Scientist: The target is probable ribosomal RNA small subunit methyltransferase A from an unclassified Candidatus Bathyarchaeota, possibly just one domain of it: MRERLTMDFKDVVQTLIRVGIISPKRRLGQYFMVDENILRRLVDYAYISNGDVVLEIGAGIGLLTKLLSEKAKTVYAVELDHKLVNYLKSRFPDGSNVKIVEGDFLKIGIKGFNKVVSNPPYAISTPMILKLIKEKPDIIVLTLQEEFARKLCAKPGDTEYGRLTVLTYLNYEVEIMEKIPREAFYPRSKVNSVAVRLKLKTHALDSVAFENAEKIVTKAFSLRNKTLNAFIKKTFPNMQLHYDPKIRVYQTPPEVFLEIAERFLRRQIDKN

The starting binder is this nanobody: EVQLVESGGGLVQAGGSLRLSCVASGITVSTSILAWYRQPPGNERDWVATIYQEKIVYADSVKGRFTVSRDNAKNTLYLQMNSLEPEDTATYYCWDPFGIIWGQGTLVTVSS

The two are predicted to dock like this:
């Protein structure tokens, strides 16, 4: 039996540092996931198969990219750092199933993916999730800060319950899959992290309905501490909607915001 | 698929020299990051040297004694080992940072 040596992903990161391809910078949030077992579980949580087109946001040094490429039909690997892009292109040449895309994910228009698996920069978590839930991939698996993930899973009345909580709920079921130890990152992470899975709901909103709901929810949470009825009266003075006078915006279930949004959209259609 | 095949190991007396070869397929030696690692018997693997383009970096324990080079026409990486010491006894591996699987390596034994 041939003995195989296990390569520590930390050795990969250290090698790239030694030759100057990377310099982990706290300002840019460059922490690399170096635990192979966790990276493989991220892939498993997304149920990747040979028919899937997978988006990776913040490909970094390509460790997760390689694991995805072994299972997916196509991997779009987005990376902002030019040195990392050049390195990734040297490892995933033209003709492979990996397409390296240099750029800021928030500014580029990638289409045609049905799944997302990423260890992304934490600084872009909110706008990234908002963009993804509008694109409606079937499954999104991300590493996130634990405190941020609590926002996605928050219940009405929780401190963390807010606009992103409601908007994510409209299209996705959210599940925390595992806690990720700080030692799984190089350099060691200063914050607690979790793996989170978002699964597209069977009756997710179409783009028109979602944009309408987004406007209403955004306005509502600008008045988070006001009563729901006060929000309605200010925003929809001609609609005769009346709810429990004690309920405040931050205490309101997501289904109620959906109901308000649907009634408003129906009224707009009926006037035309 | 990437393959790296090491050769050139053997038995050598302390103070001697040996040249290891690593023949690559599936990657281009001139544009890739490649490294030499070694695993002494019964111990953890040690980093030896890394090459990327014009930059070569050595572990402190081998600086001045070991030299990395390559032959781009043969797609081959070399490790020239001079002034060998018994502590250099190990199985030597060439390595691509994306490599998940190590080859068999080449054994170097330095006798006193």
């Amino acid at each position: 039996m041939r003995e195989r040596l296990t390569m520590d992903f930390k050795d990969v990161v250290q090698t790239l540092i030694r030759v100057g391809i990377i310099s982990p910078k706290r300002r840019l949030g460059q922490y690399f996931m170096v635990d192979e077992n966790i990276l493989r579980r991220l892939v498993d949580y997304a149920y990747i198969s040979n028919g899937d087109v997978v988006l990776e946001i913040g490909a970094g040094i390509g460790l997760l990219t390689k694991l995805l490429s072994e299972k997916a039909k196509t991997v779009y690997a987005v990376e902002l750092d030019h040195k990392l892009v050049n390195y990734l292109k040297s490892r995933f040449p033209d003709g492979s199933n990996v397409k390296i895309v240099e750029g800021d994910f928030l500014k580029i228009g990638i289409k045609g993916f049905n799944k997302v698996v990423s260890n992304p920069p934490y600084a872009i978590s909110t706008p990234m999730i908002l963009k993804l839930i509008k694109e409606k991939p079937d499954i999104i698996v991300l590493t996130l800060q634990e405190e941020f993930a609590r926002k996605l899973c928050a219940k009405p009345g929780d401190t963390e319950y807010g606009r992103l909580t409601v908007l994510t709920y409209l299209n996705y079921e959210v599940e925390i899959m595992e806690k990720i130890p700080r030692e799984a990152f190089y350099p060691r992470s200063k914050v607690n992290s979790v793996a989170v899975r978002l699964k597209l709901k069977t009756h997710a909103l179409d783009s028109v309905a979602f944009e309408n709901a987004e406007k209403i929810v955004t306005k509502a949470f600008s008045l988070r501490n006001k009563t729901l009825n006060a929000f309605i009266k200010k925003t929809f003075p001609n609609m005769q909607l009346h709810y429990d006078p004690k309920i405040r915006v931050y205490q309101t279930p997501p289904e109620v915001f959906l109901e308000i949004a649907e009634r408003f959209l129906r009224r707009q259609i009926d006037k035309n | 698929e990437v393959q790296l095949v090491e050769s050139g190991g053997g038995l050598v007396q302390a103070g001697g020299s040996l040249r290891l070869s690593c023949v690559a397929s599936g990657i281009t030696v001139s544009t890739s990051i490649l490294a030499w690692y070694r695993q002494p018997p019964g111990n953890e693997r040690d980093w030896v040297a890394t090459i990327y383009q014009e930059k070569i970096v050595y572990a402190d324990s081998v600086k001045g004694r070991f030299t990395v080079s390559r032959d781009n026409a043969k797609n081959t990486l070399y490790l020239q080992m001079n002034s060998l010491e018994p502590e250099d006894t190990a199985t030597y591996y060439c390595w691509d940072p994306f490599g998940i699987i190590w080859g068999q390596g080449t054994l170097v034994t330095v006798s006193s």

Where do they meet?

Colleague: On a mostly helical surface. With each chain numbered sequentially, rather than by an antibody scheme, the target offers a largely nonpolar patch of Val12, Thr15, Leu16, Val19, Ile21 and Tyr87, along with charged Asp11, Arg18 and Arg91. The binder covers it with all three CDR loops and part of its framework. Every structure and outcome we discuss is a computed prediction, not a measurement.

Scientist: Each step builds on the best design so far, the parent sequence. Up, down or flat: how does Ile27 to Glu in CDR1 affect binding?

Colleague: Flat, as predicted, so Ile27 stays. Either side chain only grazes the target's Arg91. Glutamate could in principle pair with arginine, but no salt bridge appears. Elsewhere, binder Ser32 gains a hydrogen bond to Arg91, while binder Phe98 and Ile100 lose their respective contacts with target Tyr87 and Lys66.

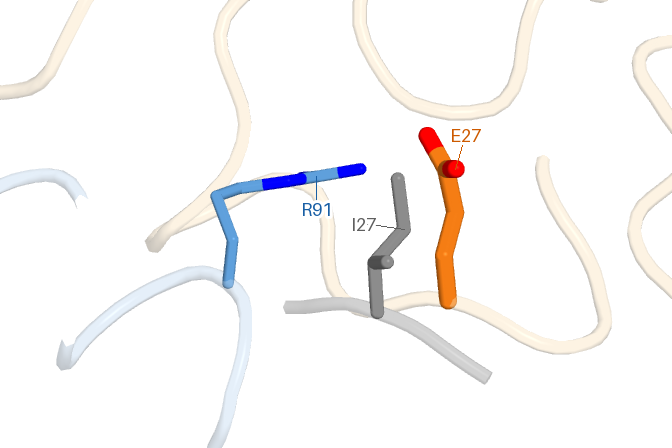
Ile27 to Glu beside target Arg91, with the old side chain gray, the new one orange and target residues blue. Here and below, any dashes link polar atoms that lie close in one sampled model; only those that persist from model to model count as bonds in the text.

Scientist: True or false: Ile33 to Tyr, also in CDR1, would favor binding.

Colleague: False; it is predicted to disfavor binding strongly. Ile33 rests against the target's Leu16, Ile21 and Tyr87. With tyrosine, the binder has no reliable placement, so there are no new contacts to interpret. The large, hydroxyl-tipped ring may fit that hydrophobic spot poorly.

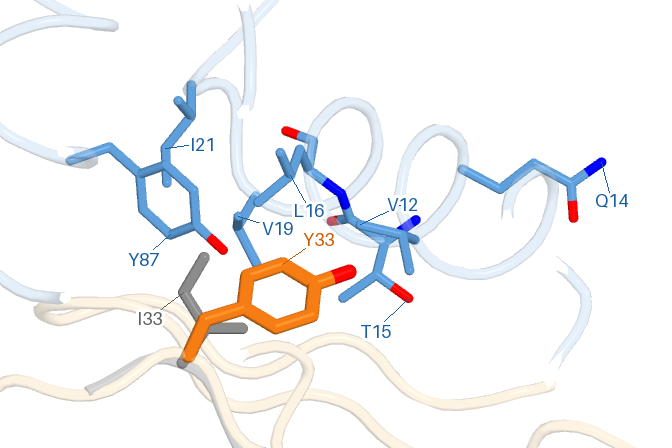
Ile33 to Tyr, overlaid on the parent's pose, near target Leu16, Val19, Ile21 and Tyr87.

Scientist: Does binding rise after Ile33 to Gln?

Colleague: No, predicted binding falls steeply. Again the pose is too uncertain to read. Glutamine is slimmer than tyrosine, so bulk alone is an unlikely explanation. Both bring a polar group to where isoleucine meets target Leu16 and Ile21, which suggests a preference for a compact hydrocarbon. Ile33 stays.

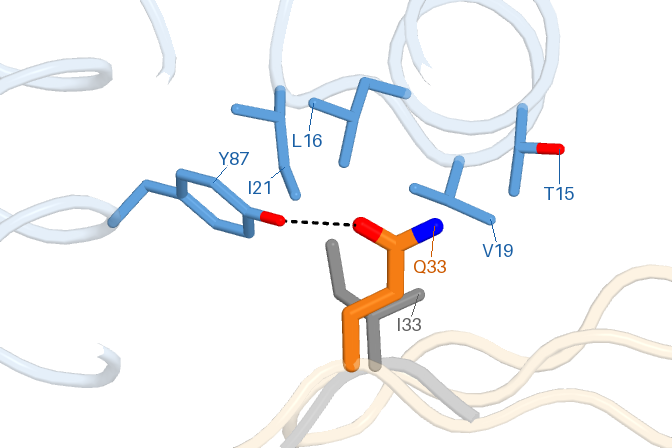
Ile33 to Gln among target Thr15, Leu16, Val19, Ile21 and Tyr87.

Scientist: If we introduce Pro97 to Phe in CDR3, should we expect the binder to improve?

Colleague: No, expect a decline. Proline touches target Val12, and phenylalanine reaches Thr15, Leu16 and Tyr87 as well. But binder Ile33 loses target Leu16 and Ile21, and binder Thr50 loses target Val19. Although binder Ile100 picks up target Met7, binder Arg45 also comes close to the like-charged target Arg2. The ring seems to gain its contacts at its neighbors' expense.

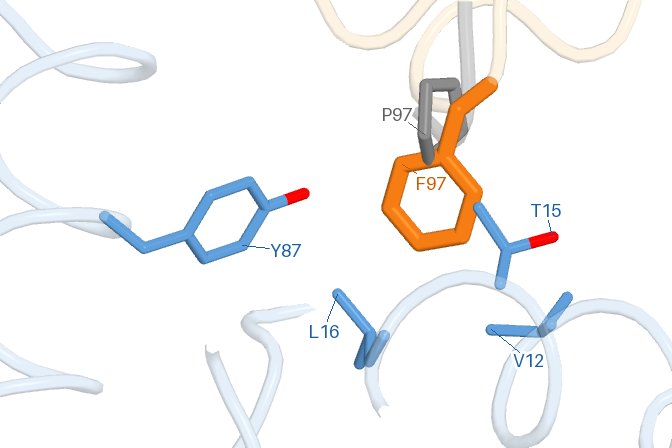
Pro97 to Phe with target Val12, Thr15, Leu16 and Tyr87.

Scientist: With Pro97 to Tyr, is binding tightened or loosened?

Colleague: Greatly loosened, by the look of the prediction. Where proline sits against target Val12, tyrosine yields no trustworthy arrangement. It plausibly shares phenylalanine's problem of size and adds a hydroxyl that needs a partner if buried.

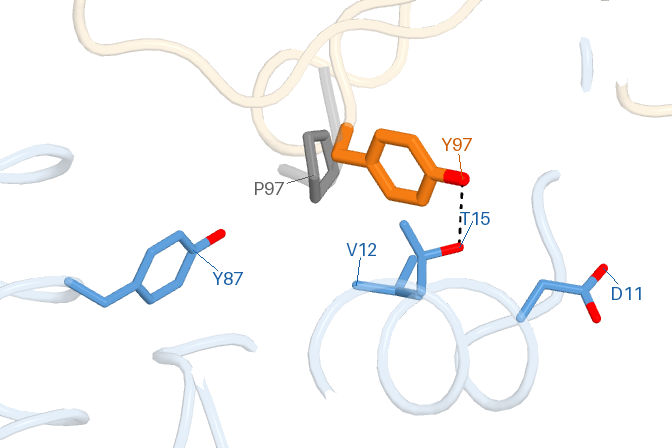
Pro97 to Tyr with target Asp11, Val12, Thr15 and Tyr87.

Scientist: Up, down or flat for Pro97 to Arg?

Colleague: Far down in the prediction, so the parent sequence keeps proline. The complex is too uncertain to assign contacts. My inference is that a long, charged side chain is ill suited to the nonpolar surface at target Val12, where it would have to shed its water.

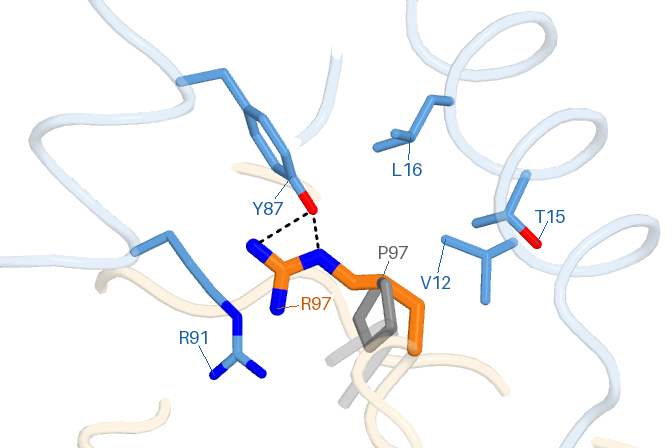
Pro97 to Arg with target Val12, Thr15, Leu16, Tyr87 and Arg91.

Scientist: True or false: Phe98 to Gln, next along CDR3, would favor binding.

Colleague: True, according to the prediction, and this becomes the parent sequence. Phenylalanine lies against target Gly62, Tyr87 and Arg91. Glutamine keeps the Tyr87 contact and adds a hydrogen bond to Ser90 and a backbone hydrogen bond with Arg91. An amide can both donate and accept hydrogen bonds, which may suit this more polar area.

The whole binder also shifts. Its Ile100 gains target Phe9, its Ile33 leaves target Leu16 and Ile21, and its Arg45 loses a salt bridge to target Asp11. So the benefit may not be purely local.

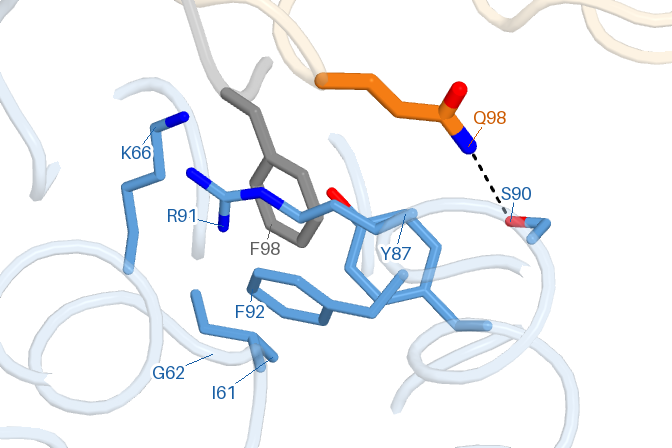
Phe98 to Gln with target Gly62, Tyr87, Ser90 and Arg91.

Scientist: Does binding rise after three CDR3 mutations together: Trp95 to Phe, Pro97 to Val and Ile100 to Tyr?

Colleague: No, it is predicted to fall, and the set is dropped. Binder position 95 trades target Asp11, Val12 and Thr15 for Met7. Position 97 touches target Thr15 before and after. Tyr100 keeps target Phe9, adds Val12, Leu63 and Arg91, and hydrogen-bonds to that arginine. Meanwhile, binder Tyr37 exchanges its contact with target Asp11 for a hydrogen bond to Thr15, which binder Thr50 now touches too. This step alone cannot tell us which mutation is responsible.

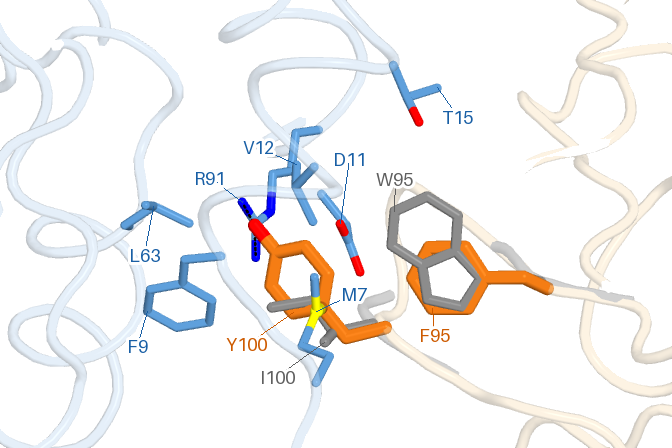
Ile100 to Tyr and Trp95 to Phe with target Met7, Phe9, Val12, Leu63 and Arg91.

Scientist: If we introduce Pro97 to Val alone, should we expect improvement?

Colleague: Yes, improvement is expected, and Val97 joins Gln98 in the parent sequence. Valine contacts both target Val12 and Thr15, whereas proline in the shifted pose reaches only Thr15. Binder Arg45 gains a salt bridge with target Asp8, and binder Trp95 lets go of Thr15. A small branched side chain may fill this space without crowding it, though the larger replacements belong to an earlier parent. The result also implies that the triple's decline involves position 95, position 100 or both.

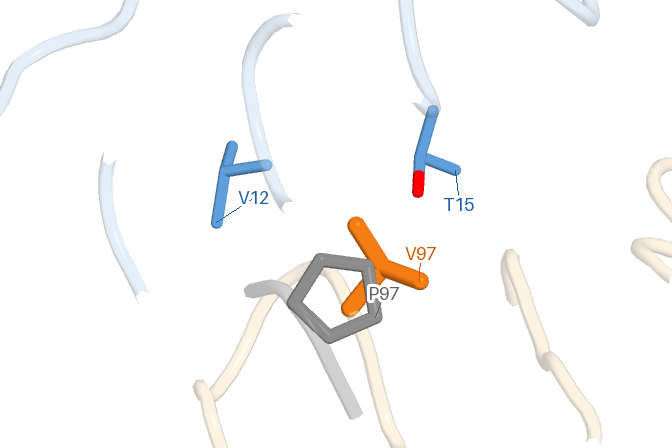
Pro97 to Val beside target Val12 and Thr15.

Scientist: With Ser32 to Asn in CDR1, plus Trp95 to Phe and Gly99 to Asn in CDR3, is binding tightened or loosened?

Colleague: Tightened, as modelled, and all three carry forward. Binder positions 32 and 99 have no consistent contact with the target before or after. The smaller ring at 95 keeps target Val12 and gives up Asp11. Elsewhere, binder Thr50 gains target Thr15, and binder Gln98 settles against target Arg91. The loops may be seated better, but no single mutation can take the credit.

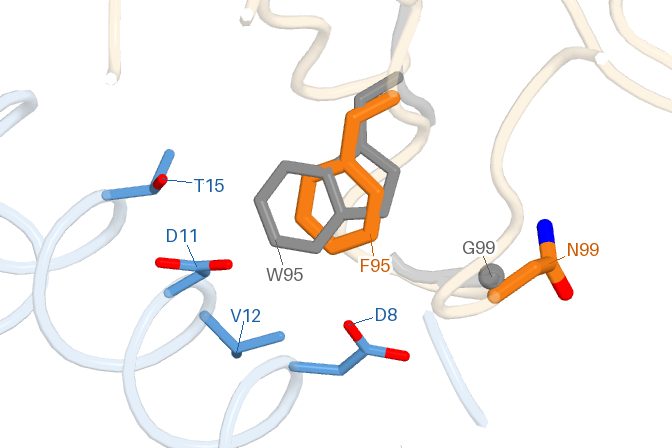
Trp95 to Phe and Gly99 to Asn with target Asp8, Asp11, Val12 and Thr15.

Scientist: Up, down or flat: what does Thr50 to Ile in CDR2 do?

Colleague: Predicted binding is flat, so Thr50 remains. Isoleucine retains threonine's contacts with target Thr15 and Val19 and adds Arg18, while binder Lys55 gains a hydrogen bond to the backbone of Val19. Threonine and isoleucine both branch close to the backbone, and perhaps that shared shape is enough here.

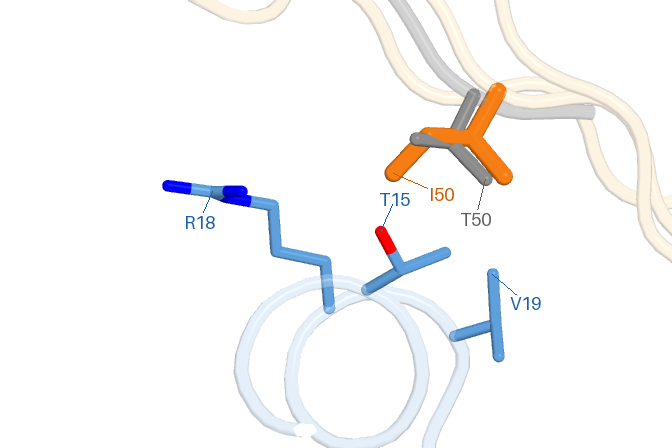
Thr50 to Ile with target Thr15, Arg18 and Val19.

Scientist: True or false: in this parent sequence, Gln98 to Phe would favor binding.

Colleague: False; restoring phenylalanine is predicted to weaken binding greatly. Both residues lie against target Tyr87, Ser90 and Arg91 and make the backbone hydrogen bond with Arg91, so the contacts do not explain the gap. Still, glutamine comes out ahead of phenylalanine in two different backgrounds, and it stays.

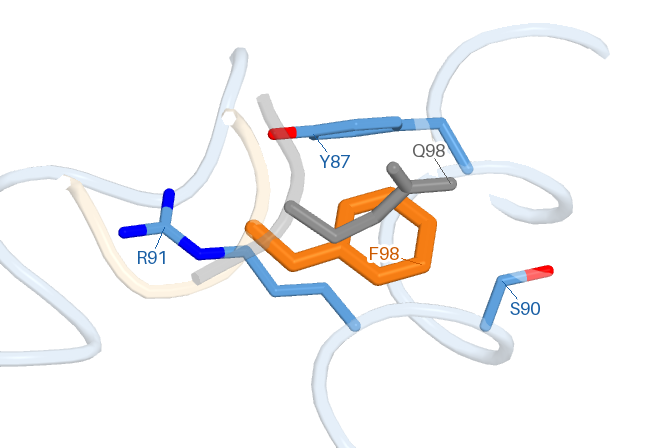
Gln98 to Phe with target Tyr87, Ser90 and Arg91.

Scientist: Does binding rise after Tyr52 to Gly in CDR2, combined with Gln98 to Ala and Ile100 to Trp?

Colleague: No, computed binding drops sharply, and none is kept. Binder Tyr52 covers target Val19 and Ile21, whereas glycine hardly reaches Val19. Alanine at 98 only brushes target Tyr87, Ser90 and Arg91, and the backbone hydrogen bond is gone.

Binder Ile100 touches target Asp8, Phe9 and Val12. Tryptophan loses Asp8 but adds Met7, Leu63, Arg91 and a hydrogen bond to Tyr87, which also gains a backbone hydrogen bond with binder Val97. Stripping two contacting side chains may outweigh those gains, or the tryptophan may itself be a burden.

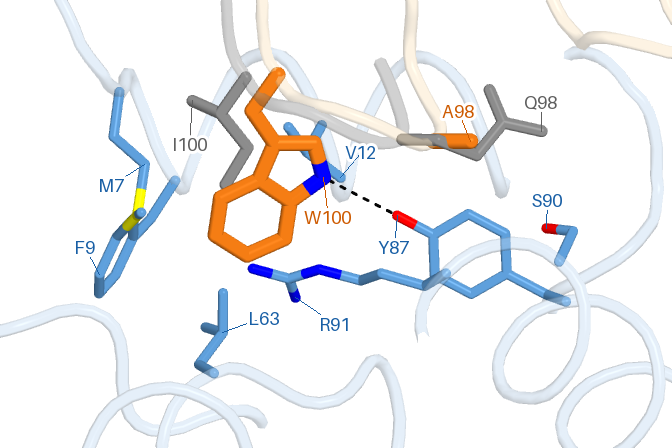
Ile100 to Trp and Gln98 to Ala with target Phe9, Val12, Leu63, Tyr87, Ser90 and Arg91.

Scientist: If we introduce Lys55 to Phe in CDR2, should we expect improvement?

Colleague: No, expect a decline, so Lys55 stays. Both side chains rest on target Val19, leaving no clear explanation in the contacts. Possibly lysine's flexible carbon chain supplies enough packing while its charged tip stays in water.

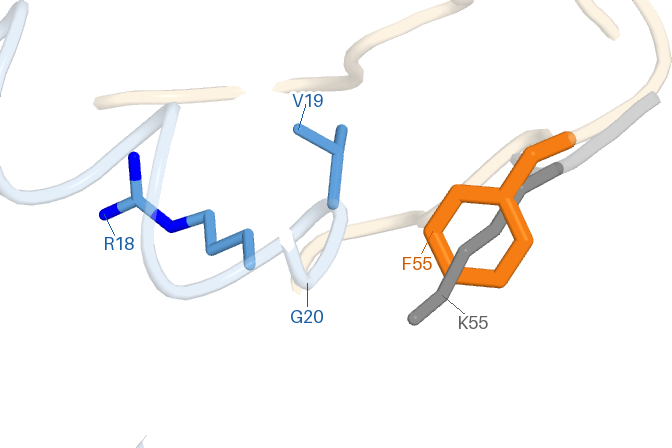
Lys55 to Phe with target Arg18, Val19 and Gly20.

Scientist: Which design is best overall?

Colleague: The one carrying Ser32 to Asn, Trp95 to Phe, Pro97 to Val, Phe98 to Gln and Gly99 to Asn. It is predicted to bind far better than the starting nanobody, with a confidently modelled interface: EVQLVESGGGLVQAGGSLRLSCVASGITVSTNILAWYRQPPGNERDWVATIYQEKIVYADSVKGRFTVSRDNAKNTLYLQMNSLEPEDTATYYCFDVQNIIWGQGTLVTVSS

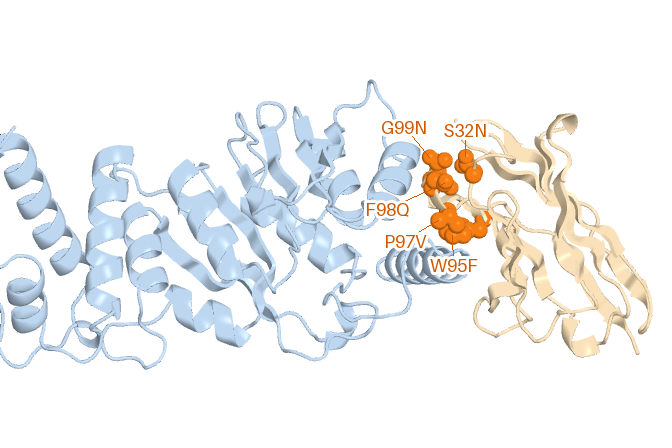
The whole final complex, with the target pale blue, the binder pale orange and side chains that differ from the start as orange spheres.

Scientist: So what does this target want from a binder?

Colleague: The predictions favor modestly sized hydrophobic side chains over the nonpolar patch, with a polar one beside it. The clearest evidence is for binder Val97 against target Val12 and Thr15, and binder Gln98 against target Tyr87, Ser90 and Arg91. Isoleucine is favored at binder position 33, which ends up against Tyr87. Binder Phe95, on target Val12, is supported only together with Asn32 and Asn99.

Around these, the binder's Thr50, Tyr52 and Lys55 gather on target Val19, with isoleucine serving about equally at 50. Binder Ile100 covers target Asp8, Phe9 and Val12, while framework Tyr37, Trp47 and Trp102 meet target Asp11, Arg18 and Asp8, respectively.

The predictions disfavor tyrosine or glutamine at 33, phenylalanine, tyrosine or arginine at 97, and phenylalanine at 55 or 98. Large aromatics at 100 and trimming 52 and 98 are suspect, though seen only in combinations. On this surface, a side chain that touches more of the target often brings no gain in predicted binding.